# A nanobody against a RelE/ParE family toxin

The binder covers a surface of β-strands and adjoining loops on a type II toxin-antitoxin RelE/ParE family toxin from Endozoicomonas, where aromatic and aliphatic side chains lie among charged ones. All structures and binding effects described here are computed, not measured, and may be mistaken.

Target: MKVRLSVAARDDYRKIATYLDEHCPAVTDRILDTLKFNLDRLQDHPMAGNKVGRYRKIQVVGTPYVMYYLLTTSELLVVRIFHEKQKR

Starting nanobody: DVQLVESGGGLVQPGGSLRLSCAYSGSTRSIDVMDWYRQAPGKERELVAGIVFRRGGYADSTNYADSVKGRFTISRDSAKNTVYLQMNSLKPEDTAVYYCNAQALRGGRVYDYWGQGTQVTVSS

Modelled complex:
């Protein structure tokens, strides 16, 4: 299944990369590579995330990030990438 | 909050066409997906068609139940804040109350909104 990021999710990714470079530069490459690996894995396992209404929610193992996505017939759209502790 | 209002239902002969409209209003910027469901008497509500909003100049993504593929088309006019269901080649088994649904993601929480429904009757 084809995986795409929404405009908002691409912006989330850029903000995550900027934050990590500024505050945790030693782990930036590992976290971003892990995010990319899990995006690629969703192509083969589109139903891996837990259903929350029409959305699916998946923890990105090895990072503090969660992805929300939507499925259509042929596409998976990542809607947001949030830090698992969103209550700030 | 989000409000959904369906319209366009009615009585039609087999083989006929109808276009349903779902106008959405209120706090709509966070809506990512809108669906049409239907419920016939004595049956469970079923997904008919869905549209996933793509922004930034990309075309919206759509999906259909197998029973309506090739006959029904879901579309969106974002300038009018309206989602449509064009229903062609209608059959008696399409008779149902049709509901519009919208879902939004805000602050890591999924919100679910329903319209009141519009009746479609296909008389044999």
């Amino acid at each position: 299944m084809k995986v795409r990021l929404s405009v908002a999710a691409r912006d989330d990714y850029r903000k995550i990369a900027t934050y990590l470079d500024e505050h945790c530069p030693a782990v930036t490459d590992r976290i971003l590579d892990t995010l990319k690996f899990n995006l690629d894995r969703l192509q083969d396992h589109p139903m891996a995330g837990n259903k929350v209404g029409r959305y699916r929610k998946i923890q990105v193992v090895g990072t503090p990030y969660v992805m929300y996505y939507l499925l259509t017939t042929s596409e998976l759209l990542v809607v947001r990438i949030f830090h698992e502790k969103q209550k700030r | 909050d989000v409000q959904l209002v369906e319209s366009g239902g009615g009585l039609v002969q087999p083989g006929g066409s109808l276009r349903l409209s779902c106008a959405y209003s209120g706090s709509t910027r966070s809506i990512d997906v809108m669906d049409w469901y239907r419920q016939a008497p004595g049956k469970e509500r079923e997904l008919v068609a869905g549209i996933v909003f793509r922004r930034g100049g990309y075309a919206d993504s759509t999906n259909y139940a197998d029973s309506v593929k090739g006959r029904f088309t879901i579309s969106r006019d974002s300038a009018k804040n309206t989602v449509y269901l064009q229903m062609n080649s209608l059959k008696p088994e399409d008779t149902a109350v049709y509901y519009c649904n919208a879902q939004a993601l805000r602050g890591g929480r999924v919100y679910d909104y329903w319209g009141q429904g519009t009746q479609v009757t296909v008389s044999s």

Numbering is sequential along each chain, rather than by an antibody scheme. Substitutions are always in the binder, and each variant is compared with its parent, the best design so far.

## 1. V52A

In CDR2, V52 packs against target L70 and T72. The predicted verdict on V52A is little change in binding, and the parent stays. Alanine only grazes those residues, but binder T62 gains a backbone hydrogen bond to target T73, which may compensate.

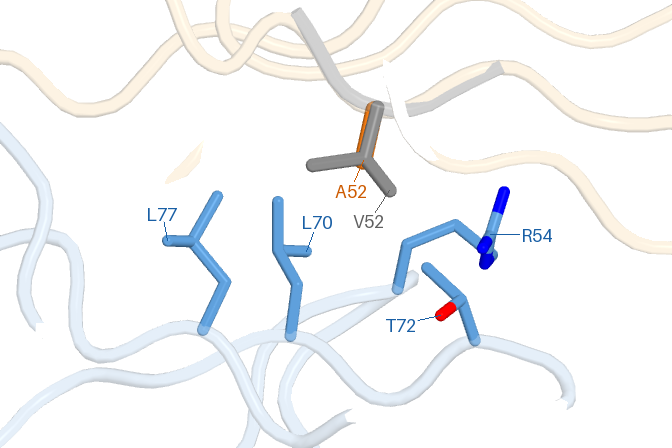
V52A near target R54, L70, T72 and L77, with the old side chain gray, the new one orange and target residues blue. Dashes in these pictures mark polar contacts in a single prediction; only those that persist from model to model count as bonds in the text.

## 2. V33G

V33, in CDR1, rests on target R54 and L70. For the V33G variant, predicted affinity declines. No reliable pose emerges, so the explanation is tentative: glycine probably removes useful nonpolar contact and loosens the loop.

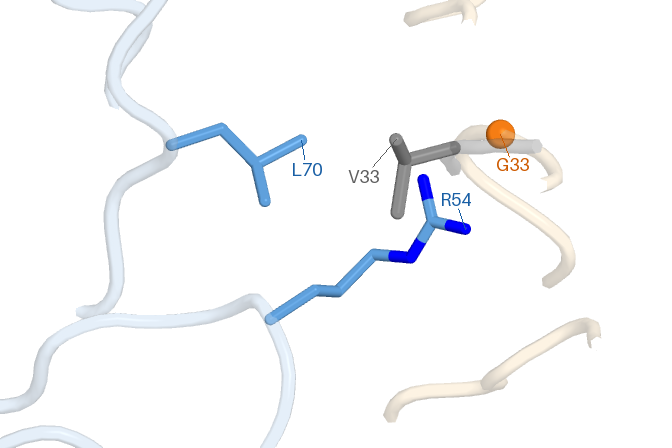
V33G with target R54 and L70.

## 3. Q103F

Q103, in CDR3, packs on target G53 and R54 and hydrogen-bonds to the latter's backbone. When Q103F enters the parent, predicted binding weakens. The variant's placement is uncertain, but a phenyl ring cannot replace the amide's hydrogen bond and may be too bulky.

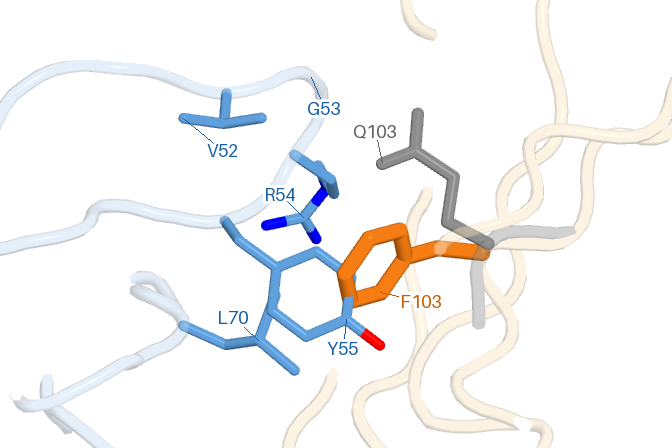
Q103F, laid onto the parent's pose, with target V52, G53, R54, Y55 and L70.

## 4. D32N and M34V

In CDR1, D32 packs on and hydrogen-bonds to target Y55, while M34 has no consistent target contact. Together, D32N and M34V strengthen predicted binding, and both carry forward.

N32 keeps the Y55 contacts and, like binder L105, now touches target V79; V34 stays off the target. Binder R54 leaves target L77, and L105 loses its backbone hydrogen bond to target Y55. A neutral amide may suit this nonpolar patch, but neither substitution can be credited alone.

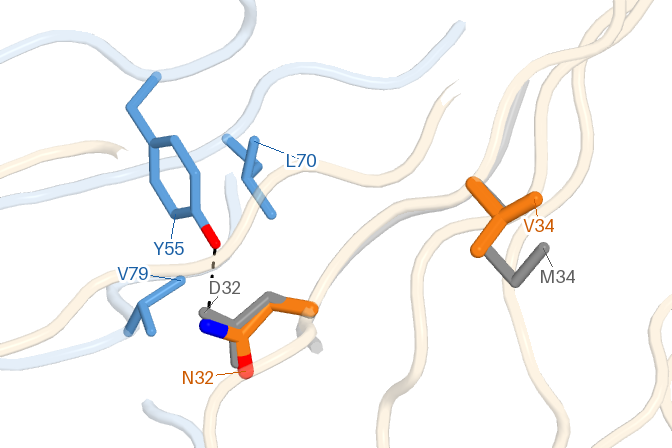
D32N and M34V with target Y55, L70 and V79.

## 5. A104E

A104, in CDR3, just brushes target Y55. The prediction for A104E is reduced binding. Glutamate makes equally little contact, and binder R54 regains target L77, so the contacts leave the decline unexplained.

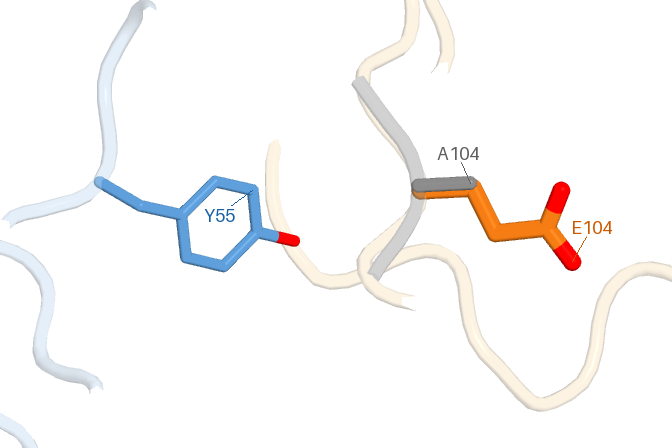
A104E with target Y55.

## 6. D35K

D35, in CDR1, packs against target R54 and forms a salt bridge with it. For D35K, predicted affinity falls sharply. The complex cannot be modelled with confidence, though the charge reversal plausibly turns attraction to the arginine into repulsion.

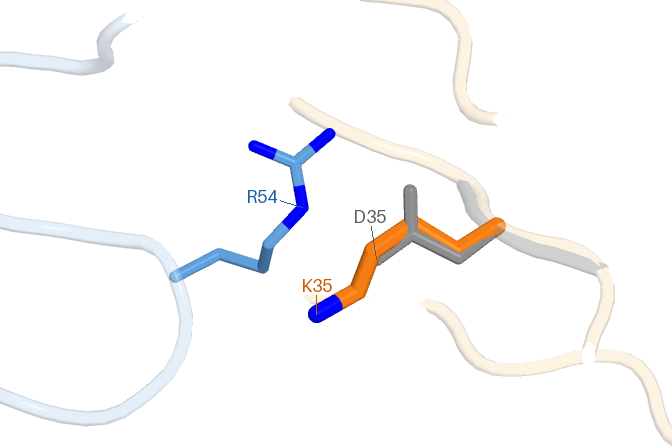
D35K, laid onto the parent's pose, with target R54.

## 7. R55G

R55, in CDR2, makes no lasting contact with the target. With R55G introduced, predicted binding improves, and this variant becomes the parent.

Glycine barely reaches target R4, but neighboring binder R54 gains a backbone hydrogen bond to it. Binder V33 trades target L70 for Y55, and binder V110 adds target Y68. Greater loop freedom, or less positive charge near an arginine, may account for the gain.

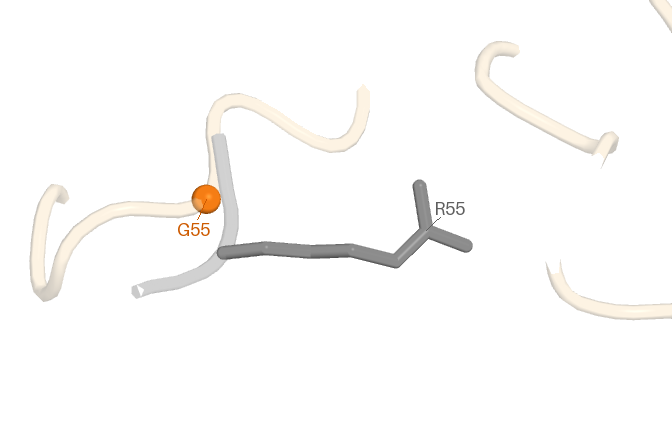
R55G, with no target residue close enough to draw.

## 8. G107K

G107, in CDR3, skims target F82, Q86, K87 and R88. G107K leaves predicted binding about as it is, and the parent is retained. Lysine only grazes target Q86 and K87, suggesting that it extends largely into solvent.

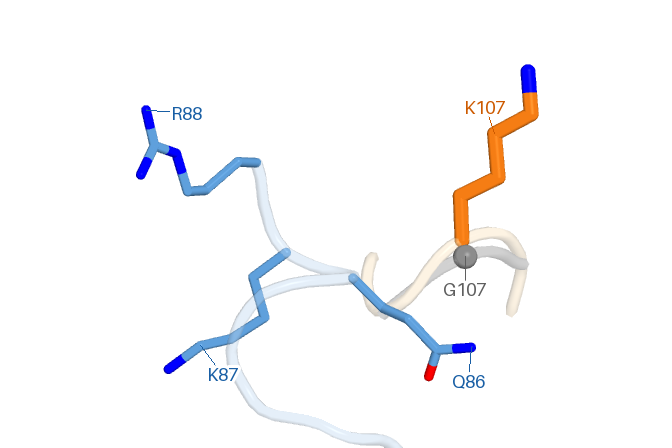
G107K with target Q86, K87 and R88.

## 9. L105W

L105, in CDR3, nestles among target Y55, Y68, V79, R80 and F82. The computed result of L105W is much weaker binding. Tryptophan touches the same residues, while binder V110 loses target V52. The larger ring probably overfills a site suited to leucine and displaces the loop.

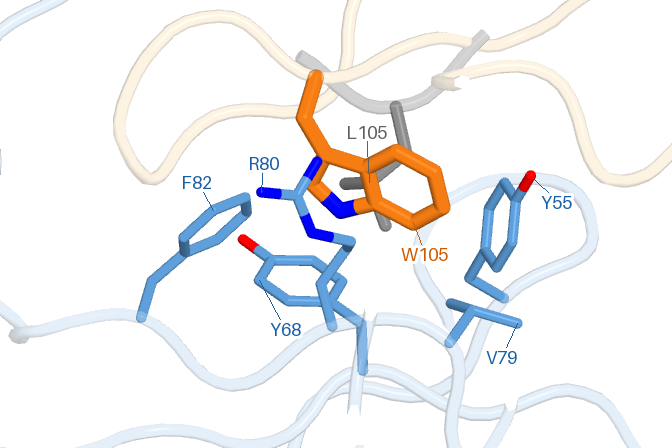
L105W with target Y55, Y68, V79, R80 and F82.

## 10. R54A

Binder R54, in CDR2, forms a salt bridge with target E75 and a backbone hydrogen bond with target R4, whose like charge lies close. For R54A, predicted affinity rises, giving a new parent.

A54 makes a backbone-to-backbone hydrogen bond with target V7. Binder Y58 moves from target R4 to V7, and binder V33 and V52 gain target L70 and L77, respectively, although CDR3 loses some packing. Relief of repulsion and a closer fit of CDR2 apparently outweigh the salt bridge.

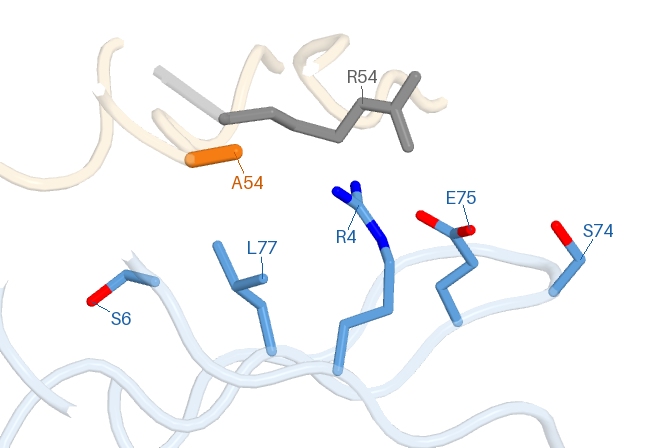
R54A with target R4, S6, S74, E75 and L77.

## 11. V33I

Binder V33 now packs on target R54, Y55 and L70. When V33I is introduced, predicted binding weakens. Isoleucine loses Y55, and binder N63 loses its hydrogen bond to target R54. With glycine also disfavored, the space seems sized for valine.

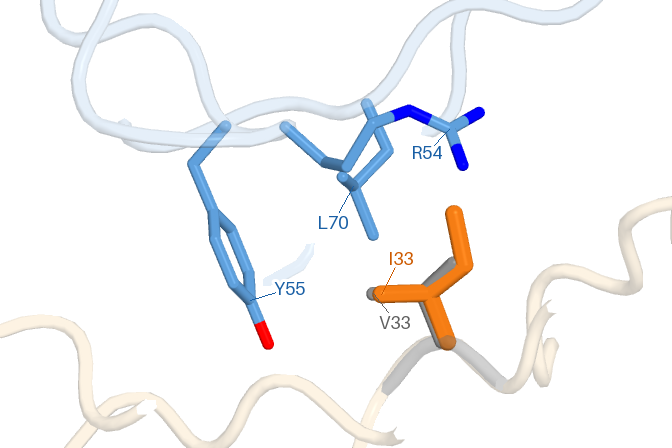
V33I with target R54, Y55 and L70.

## 12. A54E

Binder A54 pairs its backbone with that of target V7. A54E greatly weakens predicted binding. Glutamate forms a salt bridge with target R4 but approaches the like charge of target E75. The V7 bond disappears, binder V52 leaves target L77, and binder Y58 loses target V7 and R10. Either charge at this position apparently meets a repelling neighbor.

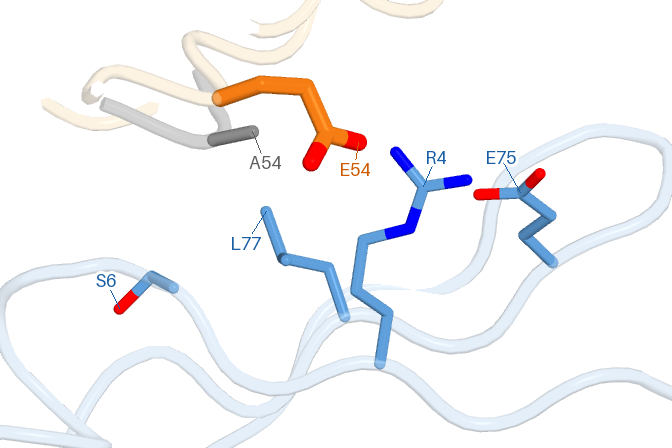
A54E with target R4, S6, E75 and L77.

## 13. D112S

D112, in CDR3, has no persistent target contact. The forecast for D112S is enhanced binding, and the substitution is kept. Serine also stays clear of the target, and binder Q103 loses its packing on target G53, so the contacts offer no explanation.

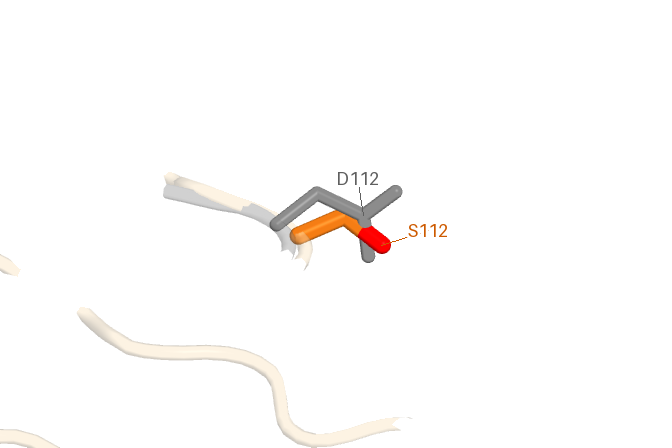
D112S, with no target residue near enough to draw.

## 14. A54R

Binder A54 still holds its backbone bond to target V7. For the reversion A54R, predicted affinity declines. Arginine recovers the salt bridge with target E75 but again crowds the positive charge of target R4. The V7 bond is lost, and although CDR3 regains some packing, binder N32, V33 and V52 lose target V79, L70 and L77, respectively. This supports the reading of variant 10.

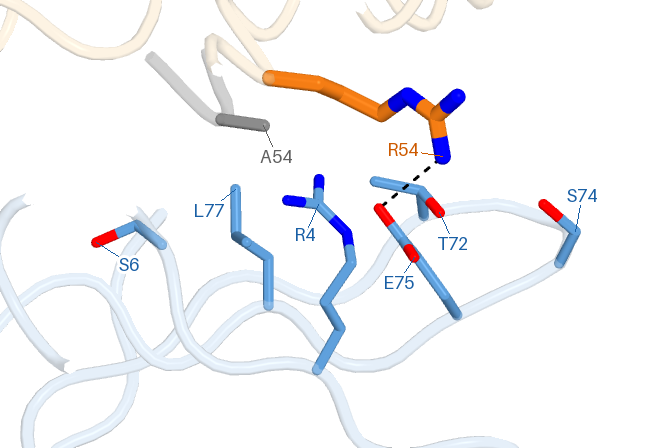
A54R with target R4, S6, T72, S74, E75 and L77.

## 15. A54G

A54G removes the methyl group from the binder residue bonded to target V7. With this substitution in the parent, predicted binding is far weaker. Glycine lacks the V7 bond and hardly touches target L77. Binder Y58 shifts from target V7 to R4, and hydrogen bonds from binder A59 to target R4 and binder S61 to target E75 vanish. Smallness is evidently insufficient; alanine may also steady the loop.

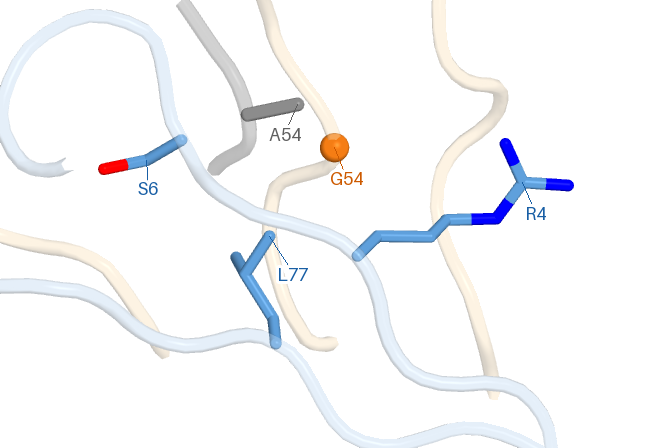
A54G with target R4, S6 and L77.

## 16. A54S and G107L

In the parent, A54 bonds to target V7 and G107 grazes target K87. Combined, A54S and G107L severely weaken predicted binding.

Serine hydrogen-bonds to target R4 instead of V7, while binder A59 and S61 lose their bonds to target R4 and T72, respectively. Leucine still only grazes K87. Serine is the likelier cause, given the sensitivity of position 54, but neither substitution is tested alone.

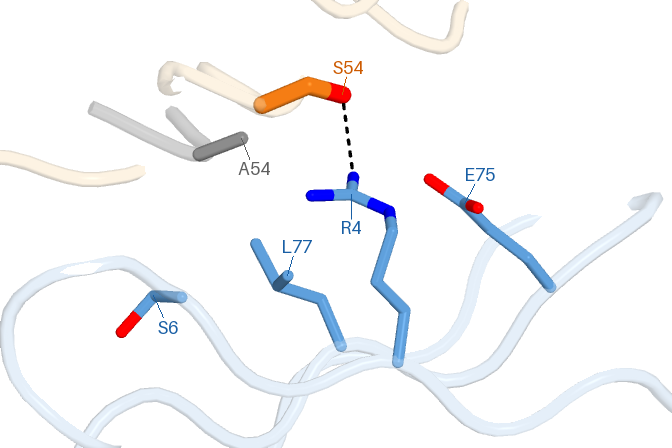
A54S with target R4, S6, E75 and L77.

## 17. D35G

Binder D35 retains its packing and salt bridge with target R54. The prediction for D35G is greatly reduced binding. Glycine scarcely touches the arginine, which also loses its hydrogen bond from binder N63. Since removing and reversing the charge are both costly, the salt bridge appears to be an anchor.

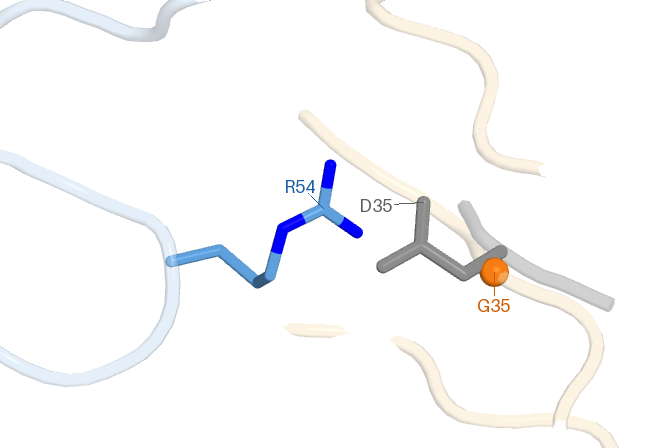
D35G with target R54.

## What the target asks of a binder

The best design is variant 13, carrying D32N, M34V, R54A, R55G and D112S. It has a confidently modelled interface and is predicted to bind far better than the starting nanobody.

Final nanobody: DVQLVESGGGLVQPGGSLRLSCAYSGSTRSINVVDWYRQAPGKERELVAGIVFAGGGYADSTNYADSVKGRFTISRDSAKNTVYLQMNSLKPEDTAVYYCNAQALRGGRVYSYWGQGTQVTVSS

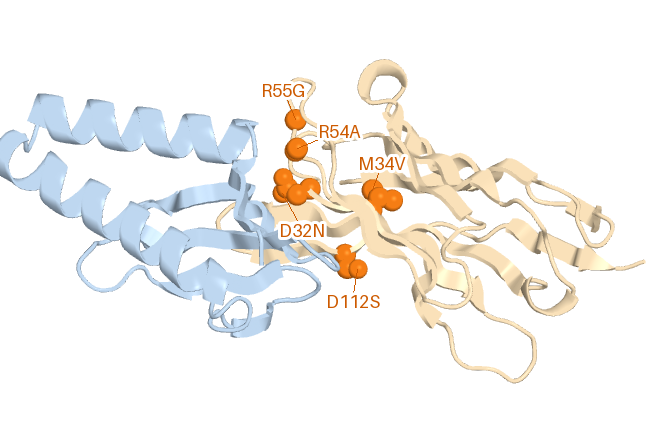
The final complex, with the target pale blue, the binder pale orange and side chains that differ from the start as orange spheres.

Around target R54, the predictions favor an aspartate at binder position 35 for the salt bridge, glutamine at 103 for the backbone hydrogen bond, and valine at 33 for packing that extends to target Y55 and L70. The patch formed by target Y55, Y68, R80 and F82 prefers leucine to tryptophan at binder position 105. Binder N32 adds a polar contact to target Y55, though its benefit is seen only together with M34V.

Near target R4 and E75, the predictions favor alanine at binder position 54, with its backbone bonded to target V7, and glycine at 55. Away from the contacts, serine is preferred to aspartate at 112. Binder positions 52 and 107 tolerate alanine and lysine, respectively.

The predictions argue against losing the acid at 35, resizing 33, placing an aromatic ring at 103 or 105, and putting glutamate at 104. At 54 they disfavor glycine and either charge, even when that charge gains a salt bridge.